# Nanobody variants against a thiol-disulfide oxidoreductase

The target was a thiol-disulfide oxidoreductase from Pseudonocardiales.

Target sequence: MPNRMNLTAGTLVFDGDCGFCMRALGWLRVLDRDSRITTVPAQRPGAAELVDATVPECAASVRWKGADGTTAAGAEAANAALAVALGTELPVRLYRRTRTIQEAVYDWVSRHRGRLPGLTPWCRRYPGDCGRVD

Starting nanobody, numbered sequentially: DVQLVESGGGLVQAGGSLRLSCAASGFTISDDFMYWGRQAPGKGREWVSGIVPRTGNTAYASSVKGRFTISRDNAKNTLYLQMNNLKPEDTALYYCARWARVGFFPSILYWGQGTQVTVSS

Co-folded model of the target and the binder:
């Protein structure tokens, strides 16, 4: 398929206090065989600036900035990250056909993520990365 | 063996400029997240500027945006911080830092000893 996105790299800012988010990132890491994605907890000082967002915006949803400078949030960001991990635009193309449904599911998961099964949150395991340790 | 060695600090008058260097060994700086932090007397550590692996996208704390520029020279494996229009409140110990990628979850933060920057009025 013709390459219309820059699929070589990107930065994904995630909620470092979310154990479910750590499970989701575990899946993303398995798929990102070429290590194209840099993940940064939103609580790391400077994280929001890396993806052209504000701290409240990063707290509200996952954020993405690709190598071409394009940004995305929520389910769009998840699909952009997946596209880079897999080396194909297909996840983004499917997202565009299902945007309303995917964003609704994303919003529900985001509101309930503290009740979903997960792994040790990043900021609990590495508090210093989140500006919490002396 | 991983080492980060900062240099280029010193005493400078307000409005002046300095360029800090961080010589890295034991890893390739373009492969990891690198940043500059600072610690003023009686204050906690403050993030100053970062540069992401691969894309090279940069970010700055609001207090230094427009005055400081982070860069790296991959041939010399060295991180730089160009500091212009320095102010007395920029007085701090400046250190470079590396988040190493170990497995899926980067878990090791390395930092150097720091280089002192003192800005007189």

All structures and binding effects described here came from computation, not from experiment.

## CDR2 and the target's L50

The first mutant, A59R+G103E, was predicted to bind more weakly than the starting design. In CDR2, A59 had rested against target E49 and L50, while G103 in CDR3 had grazed target R29. The mutant could not be placed reliably. Both new charges looked complementary to their neighbours, so added bulk may have been the problem, but neither edit could be blamed separately.

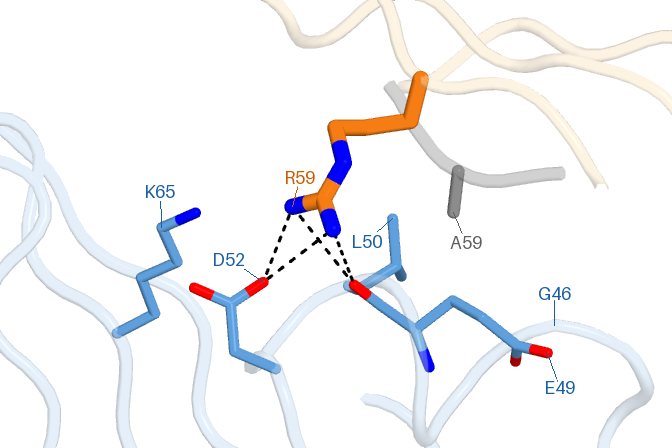
A59R beside target E49, L50 and K65, with the old side chain gray, the new one orange and target residues blue. Dashes in these pictures mark polar contacts in a single prediction; a bond that most other predictions lack is treated as absent in the text.

V52R, in CDR2, also weakened predicted binding. The valine had only brushed target T11 and L50, and the arginine mutant had no dependable pose. A long, charged side chain may have been hard to fit beside the hydrophobic L50.

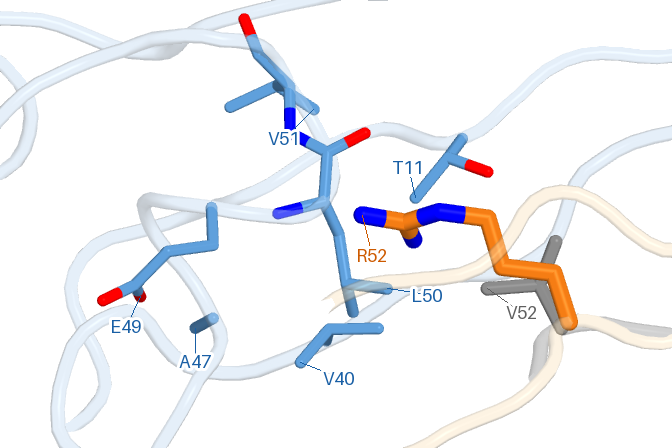
V52R overlaid on the incumbent's pose, near target T11, E49 and L50.

## CDR3 and the target's R29, R44 and Y126

With R101F in CDR3, the nanobody was expected to bind more weakly. R101 had sat close to target R29, so removing its positive charge might have relieved repulsion. Instead, no trustworthy complex emerged, and the original contacts did not explain why.

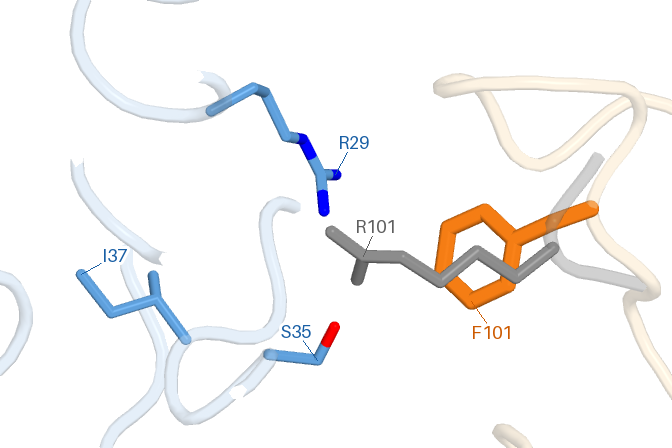
R101F near target R29, S35 and I37.

A59S+S107F, spanning CDR2 and CDR3, was predicted to bind more weakly. A59 had lain against target E49 and L50, and S107 against target Y126. The mutant's placement was uncertain, and either added polarity at 59 or a large ring at 107 could have been responsible.

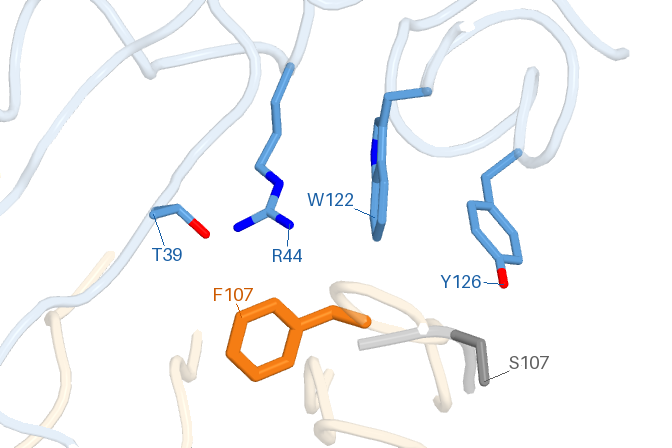
S107F superimposed on the incumbent's pose, with target R44, W122 and Y126.

W99D in CDR3 left predicted binding about the same, and the starting design remained the incumbent. The tryptophan had leaned on target R44 and D129, whereas the aspartate formed a salt bridge with R44. The pose shifted: binder F104 left target G26, met L28 and I37, and made a backbone hydrogen bond to T39, while binder R101 moved away from target R29. These changes may together have offset the loss of the ring.

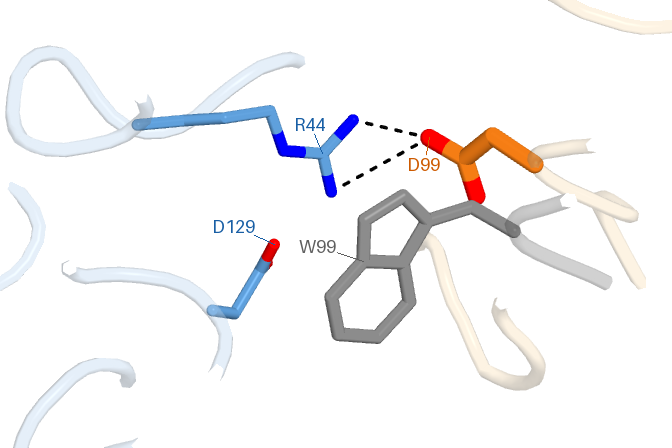
W99D with target R44 and D129.

The CDR3 mutant R101L was computed to bind more weakly. Like phenylalanine, leucine removed the charge near target R29 and yielded no reliable pose. The two results suggested that hydrophobic side chains suited this position poorly, or that arginine had a role its contacts did not reveal.

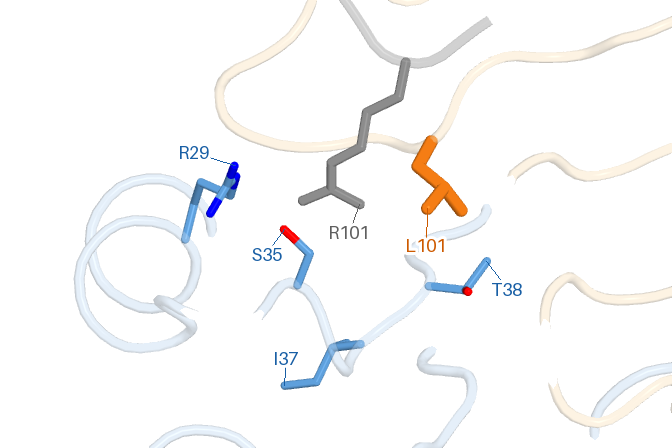
R101L overlaid on the incumbent's pose, near target R29, S35 and I37.

## The CDR2 turn and the phenylalanines of CDR1 and CDR3

T55S in CDR2 was predicted to bind more tightly and became the incumbent. Threonine had touched target A9 and A67, both in loops, while serine kept only A67. Elsewhere, binder F104 exchanged target G26 for T39, and binder R101 no longer sat close to target R29. Dropping a methyl group may have let the nanobody settle more comfortably.

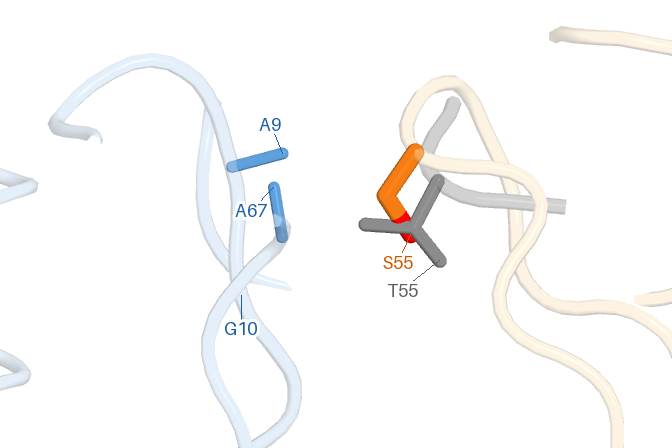
T55S beside target A9, G10 and A67.

Predicted binding weakened with F104S+S107I in CDR3. F104 had nestled against target L25, L28, R29 and T39, but serine merely skimmed R29. I107 preserved the contact with target Y126, and binder F105 lost target M22. Removing a ring from a largely hydrophobic patch was a plausible cause, although the edits were not tested apart.

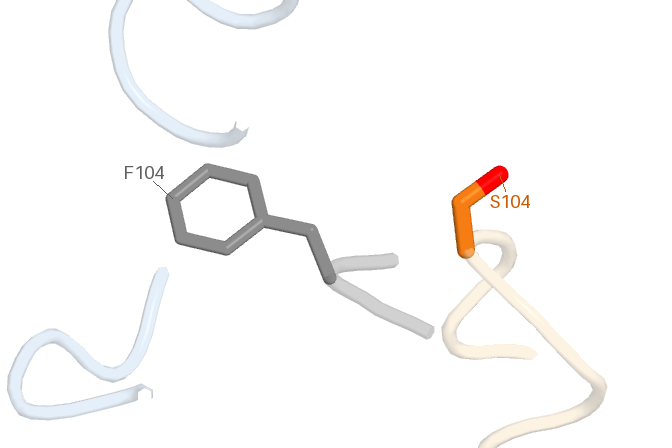
F104S, with the incumbent laid onto the mutant's pose.

F105G in CDR3 made no appreciable difference to predicted binding, so the incumbent stayed. The ring had contacted target M22 and W122, whereas glycine only grazed R29 and W122. Binder P106 took over target Y126 from S107, which may have compensated. Binder F104 also lost target T39, and R101 returned to the vicinity of target R29.

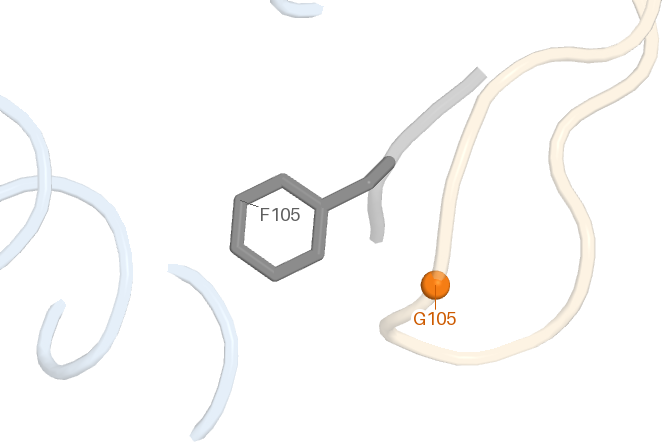
F105G, with the incumbent superimposed on the mutant's pose.

F33L in CDR1 was predicted to bind far more tightly and was carried forward with T55S. Both side chains pressed against L50, in a target helix, so the contacts alone did not explain the gain. The smaller, branched leucine may have fitted that hydrophobic surface better than a flat ring.

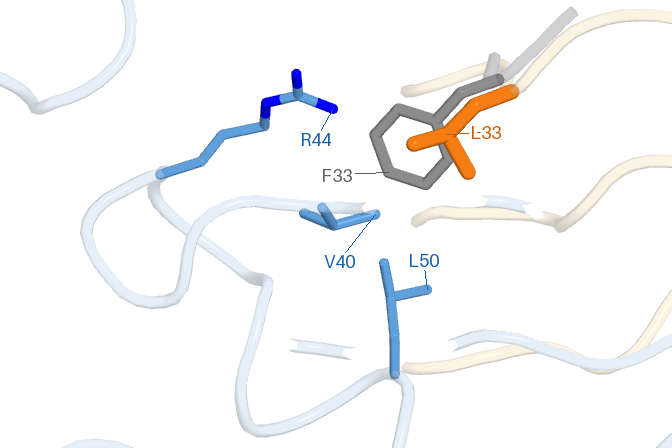
F33L among target V40, R44 and L50.

R54K in CDR2 was expected to bind about as well as the incumbent and was not kept. Arginine had donated a hydrogen bond to the backbone of target S35. Lysine retained the charge but only brushed target A9 and S35, suggesting that this bond contributed little.

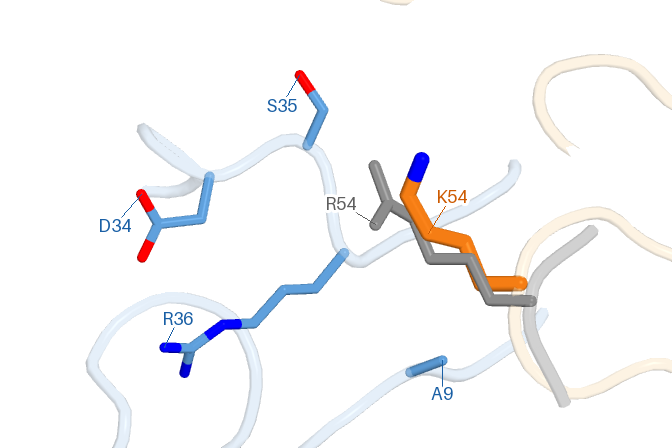
R54K near target A9, D34 and S35.

The CDR3 pair F105G+L109R tightened predicted binding, and both edits joined the incumbent. F105 had lain against target M22, L25 and W122, while glycine lightly touched R29, W122 and Y126. L109 had lacked a steady partner, and arginine just reached target G131. Binder G103 gained a backbone hydrogen bond to target R29, R101 again approached that arginine, and F104 moved from target L25 to V30. Glycine's flexibility may have allowed this rearrangement. However, F105G alone had been neutral before F33L was present, so neither edit could take sole credit.

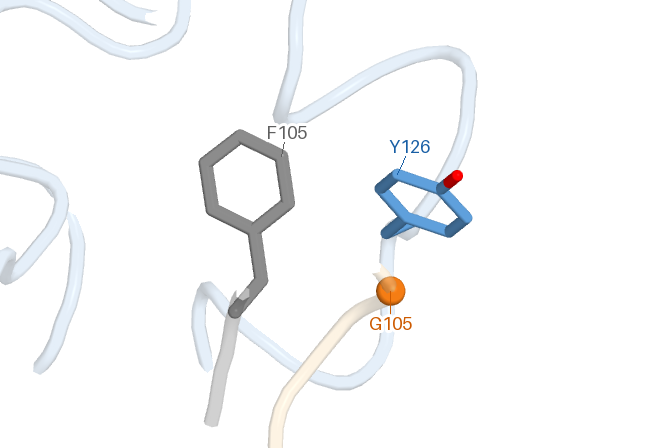
F105G near target Y126, with the previous design laid onto the mutant's pose.

## Around the target's D129 and L50

W99K+G103Q, both in CDR3, was predicted to bind far more weakly. W99 had rested on target R44 and D129, and the G103 backbone had bonded to target R29. No reliable pose remained. Lysine may have repelled R44, or glutamine may have disfavored a backbone shape open to glycine.

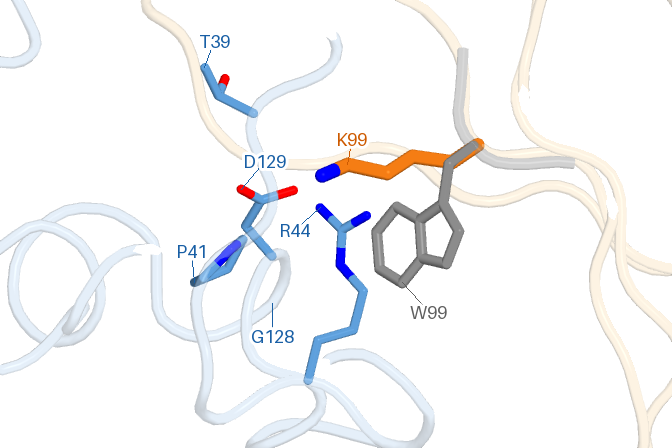
W99K overlaid on the incumbent's pose, near target P41, R44 and D129.

Modelled binding fell sharply with P106I+S107I in CDR3. Proline had sat against target Y126 and D129, while I106 made only glancing contact with R29 and Y126. Position 107 traded its backbone hydrogen bond to target D129 for contact with W122. Two bulky, branched side chains may have distorted a segment that proline had helped hold in shape.

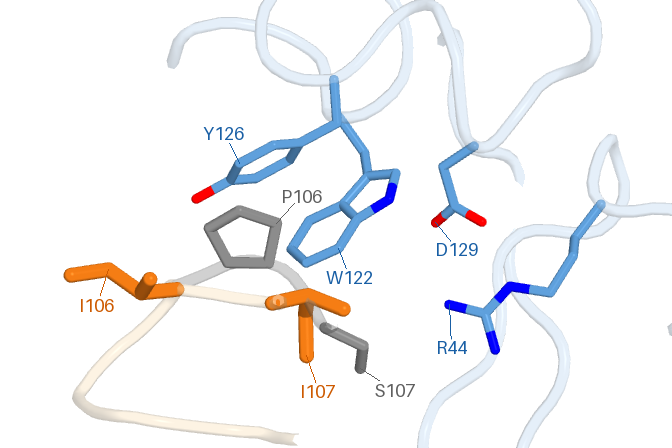
P106I+S107I with target R44, W122, Y126 and D129.

A59S+R109Y, in CDR2 and CDR3, was computed to bind much more weakly. S59 kept alanine's contacts with target E49 and L50, and position 109 grazed target R44 instead of G131. Binder Y35 gained a hydrogen bond to target R44, and W99 reached target P41. However, binder G103 lost its bond to target R29, and P106 left target D129. Those losses may have outweighed the gains, though neither edit was isolated.

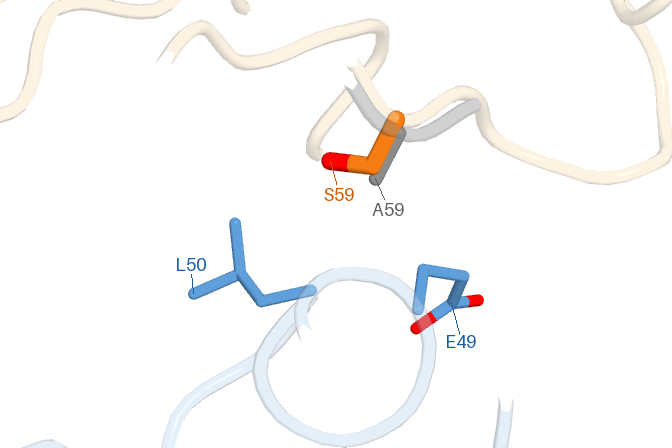
A59S beside target E49 and L50.

With L33A in CDR1, the nanobody was predicted to bind far more weakly. Leucine had reached target L50, but alanine held no steady contact. The backbone hydrogen bonds from binder G103 to target R29 and from binder S107 to target D129 also disappeared, suggesting that L33 helped seat CDR3.

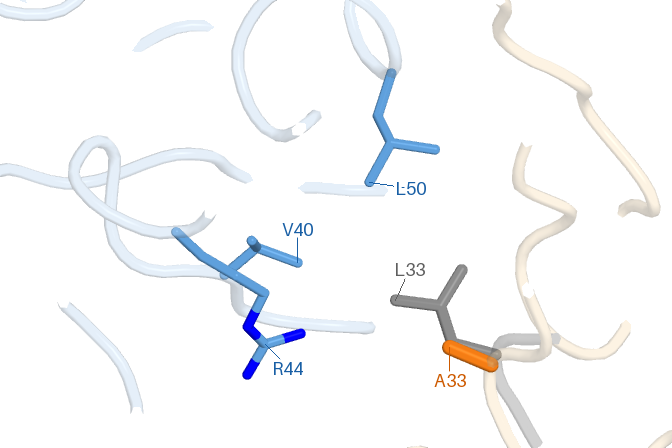
L33A among target V40, R44 and L50.

## The whole interface

The best design overall carried F33L+T55S+F105G+L109R. Its interface was modelled with confidence, and it was predicted to bind far more tightly than the starting nanobody.

Final sequence: DVQLVESGGGLVQAGGSLRLSCAASGFTISDDLMYWGRQAPGKGREWVSGIVPRSGNTAYASSVKGRFTISRDNAKNTLYLQMNNLKPEDTALYYCARWARVGFGPSIRYWGQGTQVTVSS

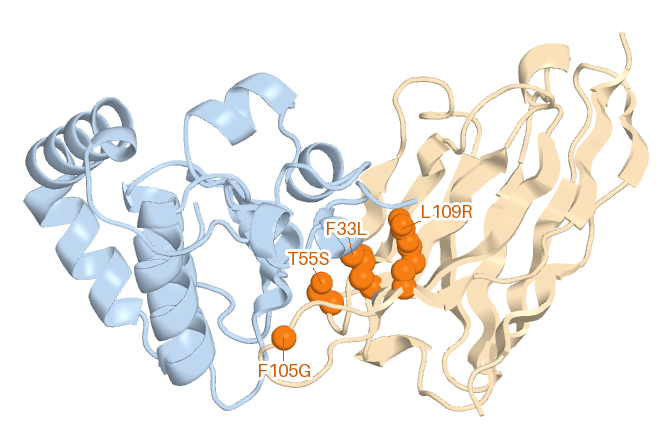
The final complex, with the target pale blue, the binder pale orange and side chains that differ from the start as orange spheres.

The predictions favored a medium-sized hydrophobic side chain at binder position 33 against target L50, where leucine far outperformed both phenylalanine and alanine. Framework W47 covered target P45, G46 and E49. In CDR2, small residues were favored, with S55 on target A67 and A59 on E49 and L50. Binder P53 met target T38, and N57 bonded to the backbone of target G66.

In CDR3, the favored arrangement placed G103 and the F104 ring against the target's R29 helix, and P106 and S107 at target D129, with G105 and R109 adopted as a pair. Position 99 accepted tryptophan or, in the starting background, aspartate opposite target R44. The predictions argued against arginine at 52 and hydrophobic replacements for R101. On the less direct evidence of paired edits, they also discouraged enlarging A59 or G103, removing the F104 ring, placing lysine at 99 or tyrosine at 109, and adding bulk at 106 and 107.